How do you grip a surface that mixes oily side chains, charges and exposed backbone? That is the problem posed by this site on 7,8-dihydroneopterin aldolase from Bacillales. Aromatic rings and a proline-rich loop lie among glutamates, an aspartate and an arginine, and any polar group we take out of water needs a new partner.

Here is the target: MDSIRITGMVFFGYHGVFAEEQKIGQRFYVNVELYLDLAAAALSDEVSDTVDYGQVYKLVRDIVEGEPKKLIEAVAGEISNRVFAEYPQVMRIVVEVIKPSAPVPGIFDQVSARLDRNRNRNSADLPVQDTGSEVHPSERS

And here is our starting minibinder, 93 residues long: MSAEEFARLIVKKVGLKVLGKEILIKEIEVAKAKQGNYNIYFVRIEDFNGYSYNFVIMKDLRNPKRIFVYVSMQRADLETGKVTIGKIKLILN

Computed backbone of the complex, before any changes:
Amino acid sequence: MDSIRITGMVFFGYHGVFAEEQKIGQRFYVNVELYLDLAAAALSDEVSDTVDYGQVYKLVRDIVEGEPKKLIEAVAGEISNRVFAEYPQVMRIVVEVIKPSAPVPGIFDQVSARLDRNRNRNSADLPVQDTGSEVHPSERS
Amino acid sequence: MSAEEFARLIVKKVGLKVLGKEILIKEIEVAKAKQGNYNIYFVRIEDFNGYSYNFVIMKDLRNPKRIFVYVSMQRADLETGKVTIGKIKLILN
């Protein structure tokens, strides 16, 4: 499936489990890959046929620079949810949120959370199959 | 020794021994936490050369000479728009 990638985004945020970590803040790195059908945009050369990656960048920035969360998983989750809500043509997203200076004594490079989500995983408005097949075997009397 | 005094000492050691320079601190903010057998210092620095640094310093209270130091640094060149990013992890003994 075709995709648009935005990699190496860096924002200063206040996420962390320690209150002191949230007070001081740190830089977080974000990678995003948006899966969508790009065939129409590749032919039309129209911005309306694709996702504006400049707008996605701003969305990610607002979340990472915004209200502090304890977990980078929660940051990644909010990015995923907001992208699906605001960009209907996106079918799948991969989000990686990286904390380069995790307060864990040891030798390693960094800690990250990588979420891979398909749009229809949480849809409540799936067609008749979703309603009919699950409706209640006991009600078939 | 205060948390800020300790952080400044570690920042000086890392600057001279590992970065090859003294970090000329313009602004510093320090918050100290404790978890298990570690004192953890969260440090934010702005220097006079336009670099921003984040240090996470973890002092092992059972082996107090062992200090884990994570450093991340960033400089934006306002004239060219280029961003320089560095990360360093080390153990001081």

The binder meets the site with five strands. Each trial makes one or more replacements in the working design, the best one so far, and is judged against it. All the structures and binding changes we discuss are computational predictions, not observations.

## Trial 1: positions 56, 72 and 89

We begin with V56->Y, S72->L and K89->S, which together are predicted to diminish binding greatly. On strand 3, the tyrosine keeps valine's contacts with target S101 and P103, adds A102 and hydrogen bonds to Q26. Binder L72 reaches target P100, but the short S89 loses lysine's hydrogen bond to the target F108 backbone. Crowding or that lost bond may outweigh the gains, though we cannot separate the three replacements.

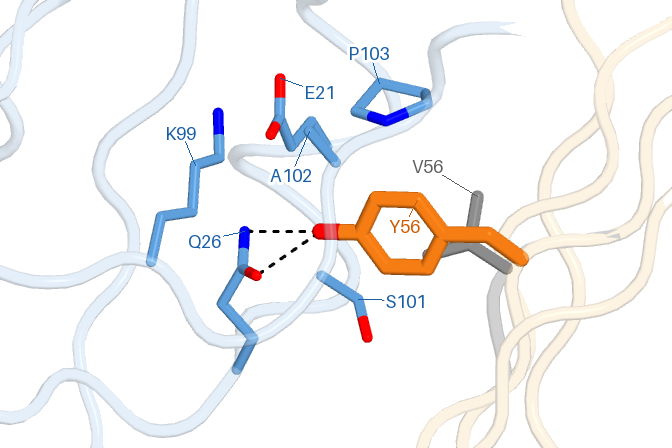
V56->Y near target Q26, S101, A102 and P103, with the old side chain gray, the new one orange and target residues blue. These views use one predicted model apiece and draw its polar contacts as dashes; only those that persist from model to model count as bonds in the text.

## Trial 2: position 40

On strand 2, I40->T is predicted to diminish binding. Isoleucine rests against target F18 and P103, whereas threonine only grazes the proline. A smaller, more polar side chain is probably a poor cover for these two nonpolar rings.

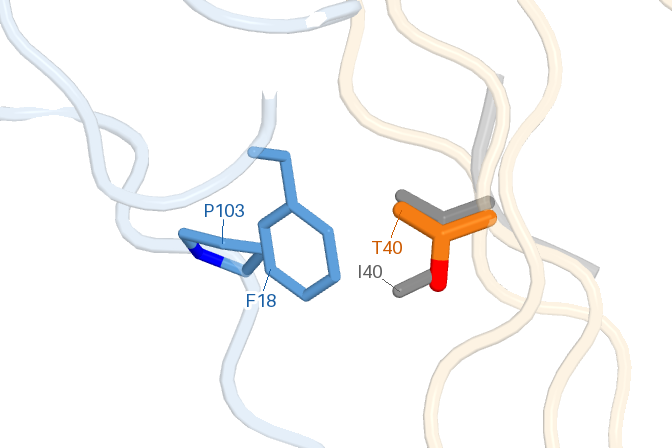
I40->T beside target F18 and P103.

## Trial 3: position 31

With A31->I, on strand 1, predicted binding diminishes sharply. Alanine sits against E20 and I24 of the target helix, and isoleucine keeps both while reaching K23. Contacts also shift on distant binder strands, suggesting that the branched side chain may nudge the whole sheet out of its preferred position.

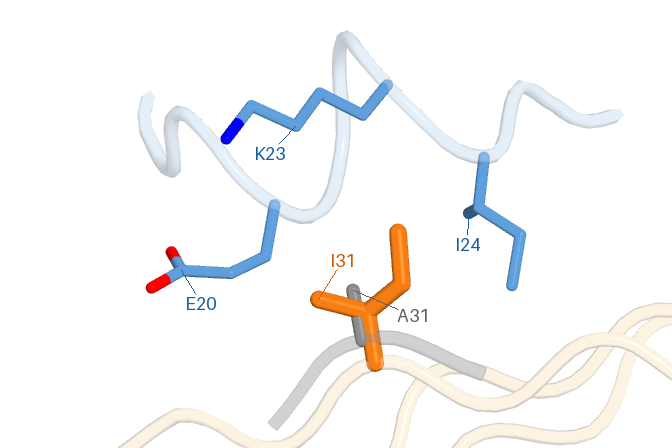
A31->I with target E20, K23 and I24.

## Trial 4: positions 35, 68 and 74

Now take Q35->T, F68->K and Q74->R, a set predicted to diminish binding greatly. Binder T35 still touches target F18. On strand 4, however, lysine gives up most of phenylalanine's packing against target P105 and G106, and arginine puts a positive charge beside target R27, where glutamine offers a hydrogen bond. Lost packing and repulsion are both plausible costs.

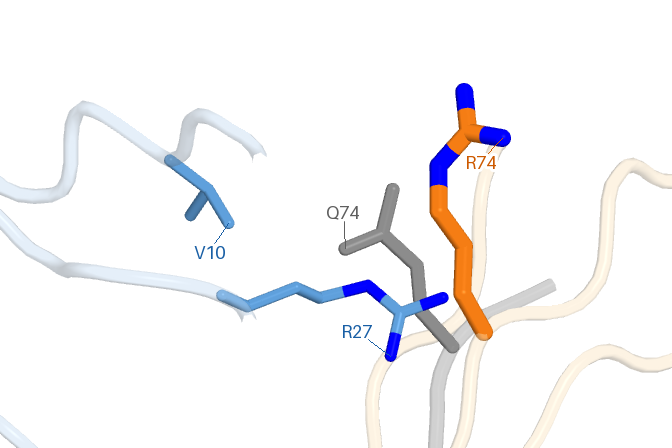
Q74->R near target V10 and R27.

## Trial 5: position 38

Y38->I leaves predicted binding about the same. Either side chain reaches from strand 2 to target P105, so this contact seems to need neither the aromatic ring nor its hydroxyl. We keep the tyrosine.

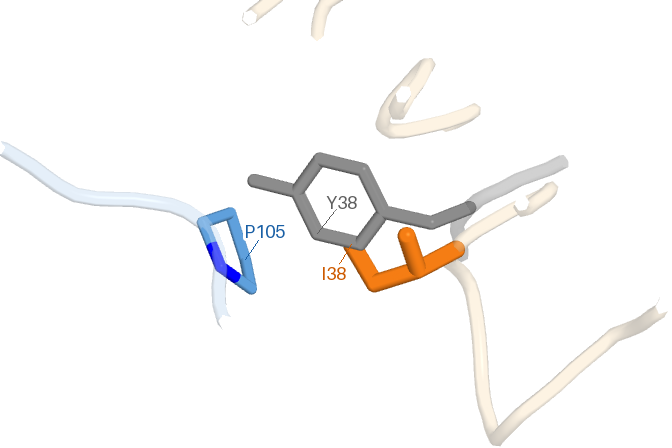
Y38->I beside target P105.

## Trial 6: position 29

Back on strand 1, E29->I is predicted to diminish binding. You might expect isoleucine to suit its neighbour, target I24, but glutamate already packs there. The contacts do not explain this loss, and we stay with the starting sequence.

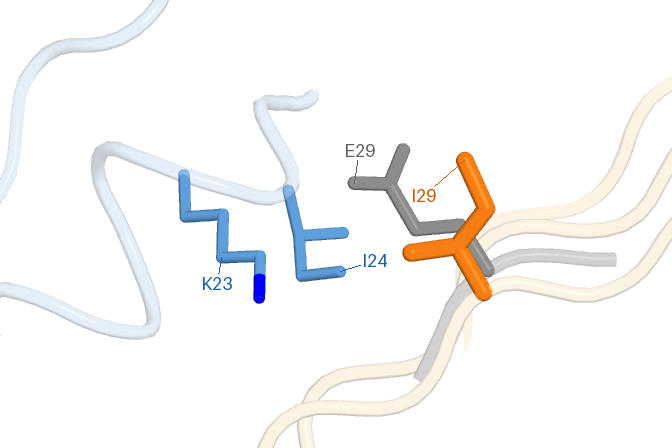
E29->I with target K23 and I24.

## Trial 7: position 70

On strand 4, Y70->Q is predicted to boost binding. Glutamine lets go of target A102 but retains the packing against S101 and F108 and the hydrogen bond to the G106 backbone. Nearby, binder S72 now touches target P100 and makes a backbone hydrogen bond to target S101, although binder K89 loses its bond to target F108. The slimmer, more flexible side chain may let the strand settle against the loop. Q70 enters the working design.

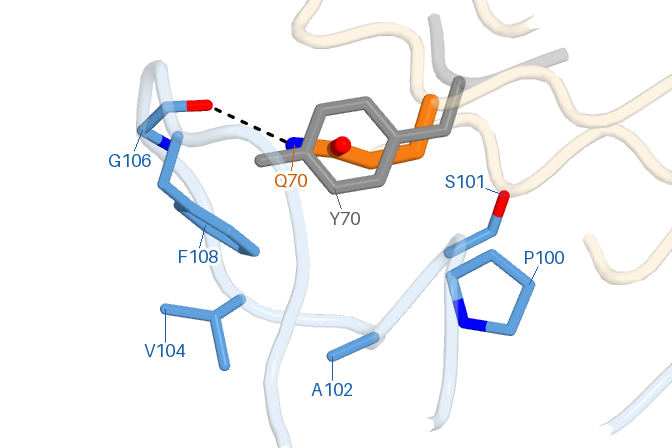
Y70->Q among target P100, S101, A102, V104, G106 and F108.

## Trial 8: position 42

F42->K is predicted to diminish binding severely. From strand 2, phenylalanine spans target F18, E20, E21, I24 and P103, linking the helix to the loop. The variant cannot be placed reliably, so its contacts are unknown. Presumably the chance to pair with a glutamate does not repay the loss of that broad ring.

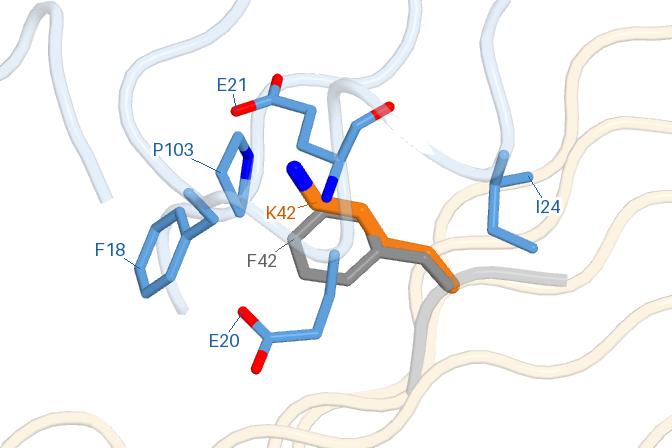
F42->K, with the variant laid onto the earlier design's pose, amid target F18, E20, E21, I24 and P103.

## Trial 9: position 35

Predicted binding hardly moves with Q35->H. Histidine, like glutamine, leans from strand 1 onto target F18. Binder A33 loses touch with that same ring, apparently at little cost. The working design retains Q35.

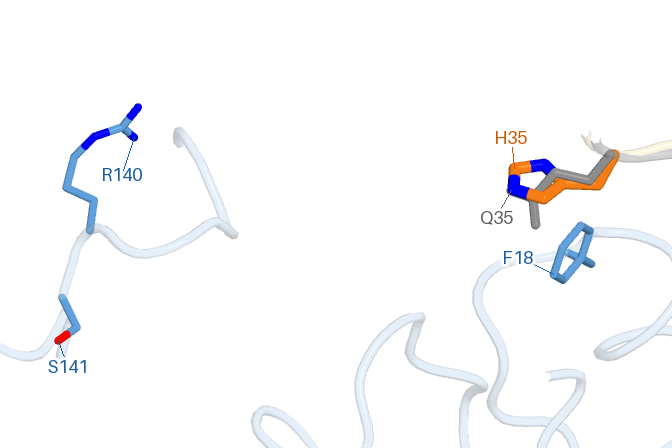
Q35->H near target F18, R140 and S141.

## Trial 10: positions 42, 68 and 87

Together, F42->M, F68->W and K87->M are predicted to diminish binding greatly. Binder M42 keeps all of phenylalanine's partners, and W68 adds target I107. But M87, on strand 5, trades a salt bridge with target D109 and a hydrogen bond to Q110 for contact with P100. Binder Q70 also loses its hold on target G106 and F108. The new packing may be poor compensation for those polar links, though no single replacement can take the blame.

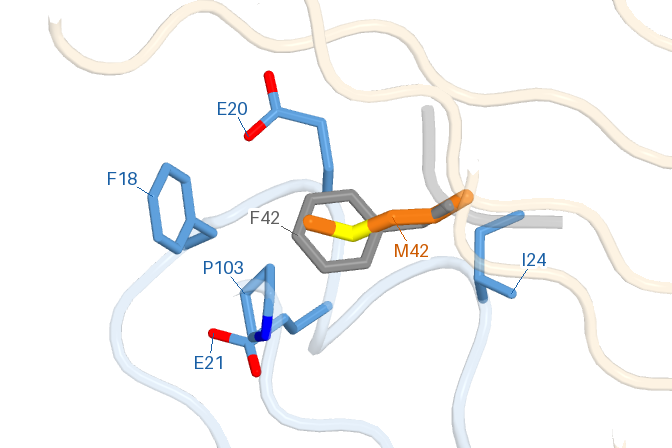
F42->M among target F18, E20, E21, I24 and P103.

## Trial 11: positions 44, 68 and 70

Next come R44->K, F68->L and Q70->Y, and predicted binding diminishes. Binder K44 still meets target F12, while L68 holds target P105 but loses G106. The restored tyrosine hydrogen bonds to the target backbone at V104 and G106, yet binder S72 loses its backbone bond to target S101. That fits our reading of trial 7, although the other replacements may contribute.

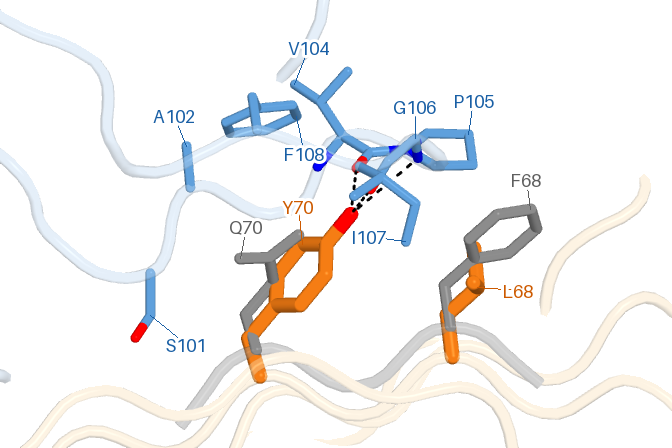
Q70->Y and F68->L along the target loop, including S101, V104, P105 and G106.

## Trial 12: positions 31, 33 and 74

The combination A31->V, A33->D and Q74->S is predicted to diminish binding steeply. In the working design, the alanines lie against target F18, E20 and I24, and the glutamine against R27. No trustworthy arrangement emerges for the variant, so we can only speculate that valine crowds the helix or that aspartate repels target E20.

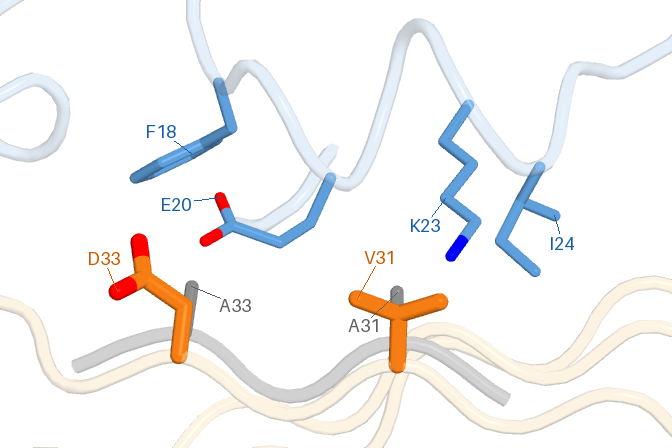
A31->V and A33->D with target F18, E20, K23 and I24.

## Trial 13: positions 31, 70 and 90

What about A31->N, Q70->N and L90->Y? They are predicted to diminish binding greatly. Binder N31 gains a hydrogen bond to the target E20 backbone but leaves I24. The shorter binder N70 bonds to the target backbone at A102 instead of G106 and no longer reaches F108. Binder Y90 finds no lasting partner, where leucine just brushes target I107. The salt bridge from binder K87 to target D109 also disappears, so several losses may be adding up.

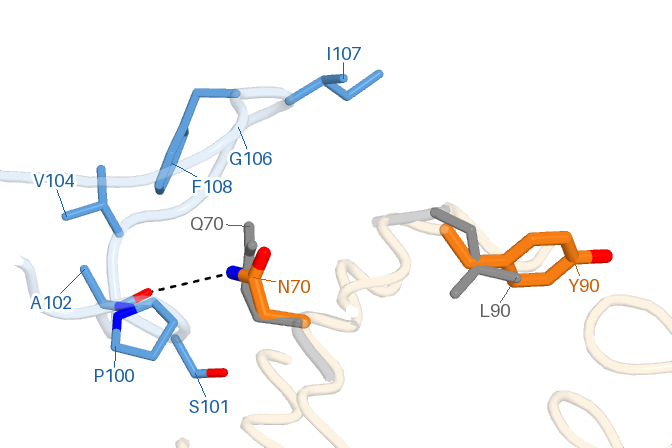
Q70->N and L90->Y near target S101, A102, G106, I107 and F108.

## Trial 14: positions 59, 72 and 85

K59->Q, S72->D and I85->R are jointly predicted to boost binding. On strand 4, binder D72 stays against target P100 but exchanges serine's hydrogen bonds to target S101 for a salt bridge and a backbone hydrogen bond with R27, plus a hydrogen bond to Y29. Binder S52 gains a backbone bond to target R27 too.

Binder R85 lies against target Y29 just as isoleucine does, and position 59 makes no persistent contact either way. Pairing an acid with the target's arginine is thus the likeliest explanation, though it is not tested alone. We carry all three replacements forward.

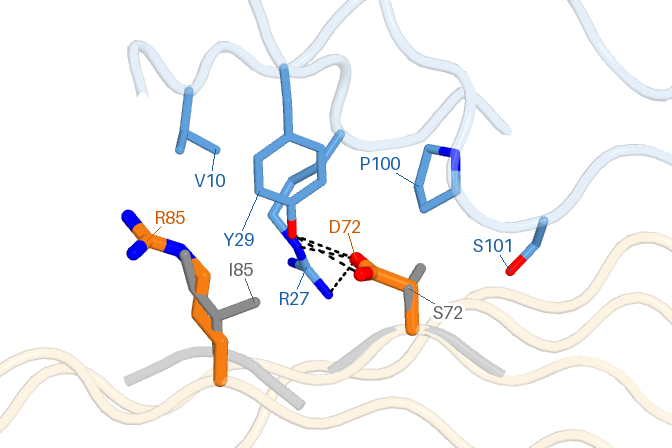
S72->D and I85->R with target V10, R27, Y29, P100 and S101.

## Trial 15: position 89

Reversing a charge on strand 5, K89->E is predicted to diminish binding sharply. In the current working design, this lysine hydrogen bonds to the target backbone at P100 and D109. Glutamate cannot donate those bonds, may be repelled by D109, and only skims target I107. Neighbouring binder K87 also loses its links to target D109 and Q110, so the disturbance spreads.

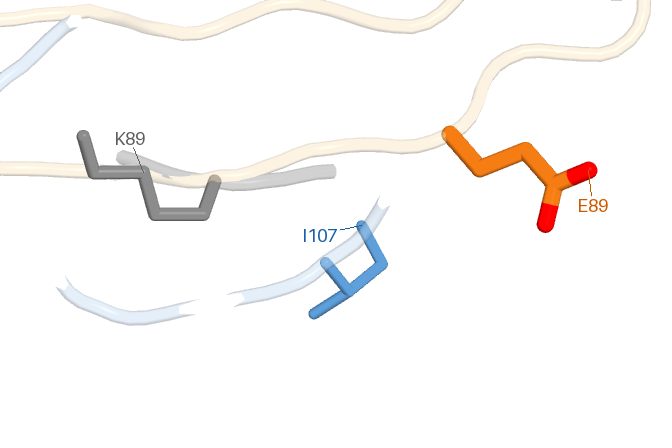
K89->E near target I107, with the old binder laid onto the new pose.

## Trial 16: position 40

I40->L makes no appreciable difference to predicted binding. By now the isoleucine packs only against target F18, and leucine does likewise. Set beside the threonine in trial 2, this suggests that nonpolar bulk matters more than exact branching. I40 stays.

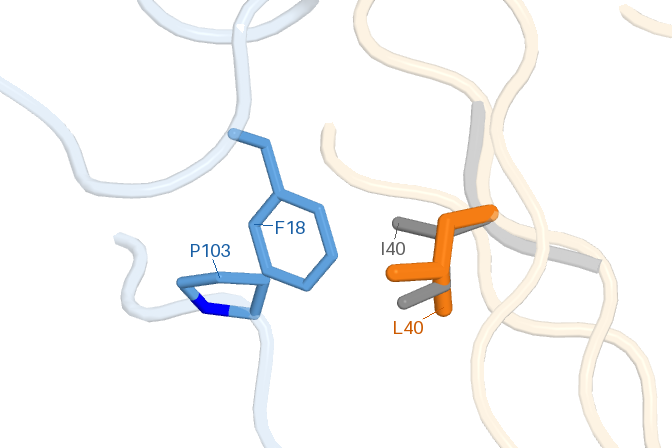
I40->L beside target F18 and P103.

## Trial 17: positions 49, 53 and 70

With N49->E, Y53->Q and Q70->N, predicted binding diminishes greatly. Binder position 49, in a loop, stays clear of the target, and position 53 only brushes target R27 before and after. Shortening binder Q70 preserves its contacts with target S101 and A102 but loses F108 and the V104 backbone bond. As in trial 13, binder K87 parts from target D109. Asparagine may simply be too short, although both trials include other replacements.

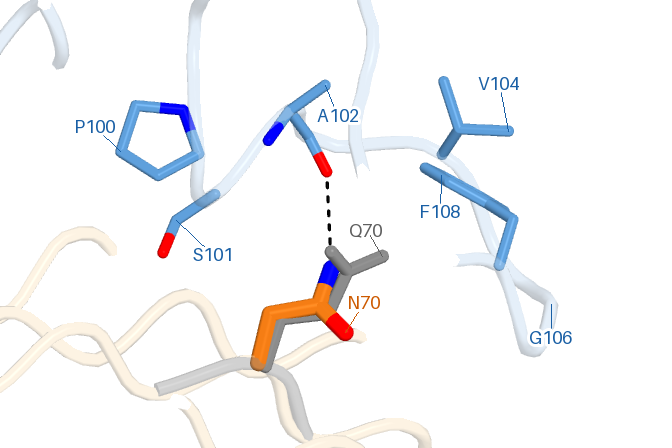
Q70->N among target P100, S101, A102, V104, G106 and F108.

## What this target wants

The best design overall comes from trial 14. It carries K59->Q, Y70->Q, S72->D and I85->R, and is predicted to bind far better than the start, with a confidently modelled interface.

Here is its sequence: MSAEEFARLIVKKVGLKVLGKEILIKEIEVAKAKQGNYNIYFVRIEDFNGYSYNFVIMQDLRNPKRIFVQVDMQRADLETGKVTRGKIKLILN

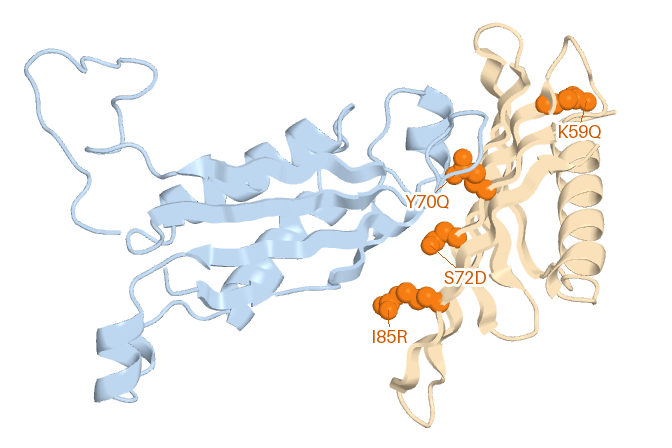
The final complex, with the target pale blue, the binder pale orange and side chains that differ from the start as orange spheres.

The predictions favor a nonpolar centre with well-matched polar groups beside it. Around target F18 and the helix, that means phenylalanine at binder position 42, isoleucine or leucine at 40, and a small alanine at 31. Binder V56, M58 and F68 cover the target loop from S101 to G106, though none is tested alone. Binder positions 35 and 38 tolerate histidine and isoleucine respectively, while 29 prefers glutamate to isoleucine for reasons that remain unclear.

On the polar side, the predictions favor glutamine at binder position 70, long enough to reach both the loop backbone and target F108. They also favor lysine at 89, and probably at 87, facing target D109, and probably aspartate at binder position 72, facing target R27 and Y29.

They argue against adding bulk at the helix, putting charged or small polar side chains on the nonpolar centre, and placing like charges beside target R27 or D109. Extra contacts alone do not improve predicted binding here: each side chain needs the size and chemistry to suit the patch it faces.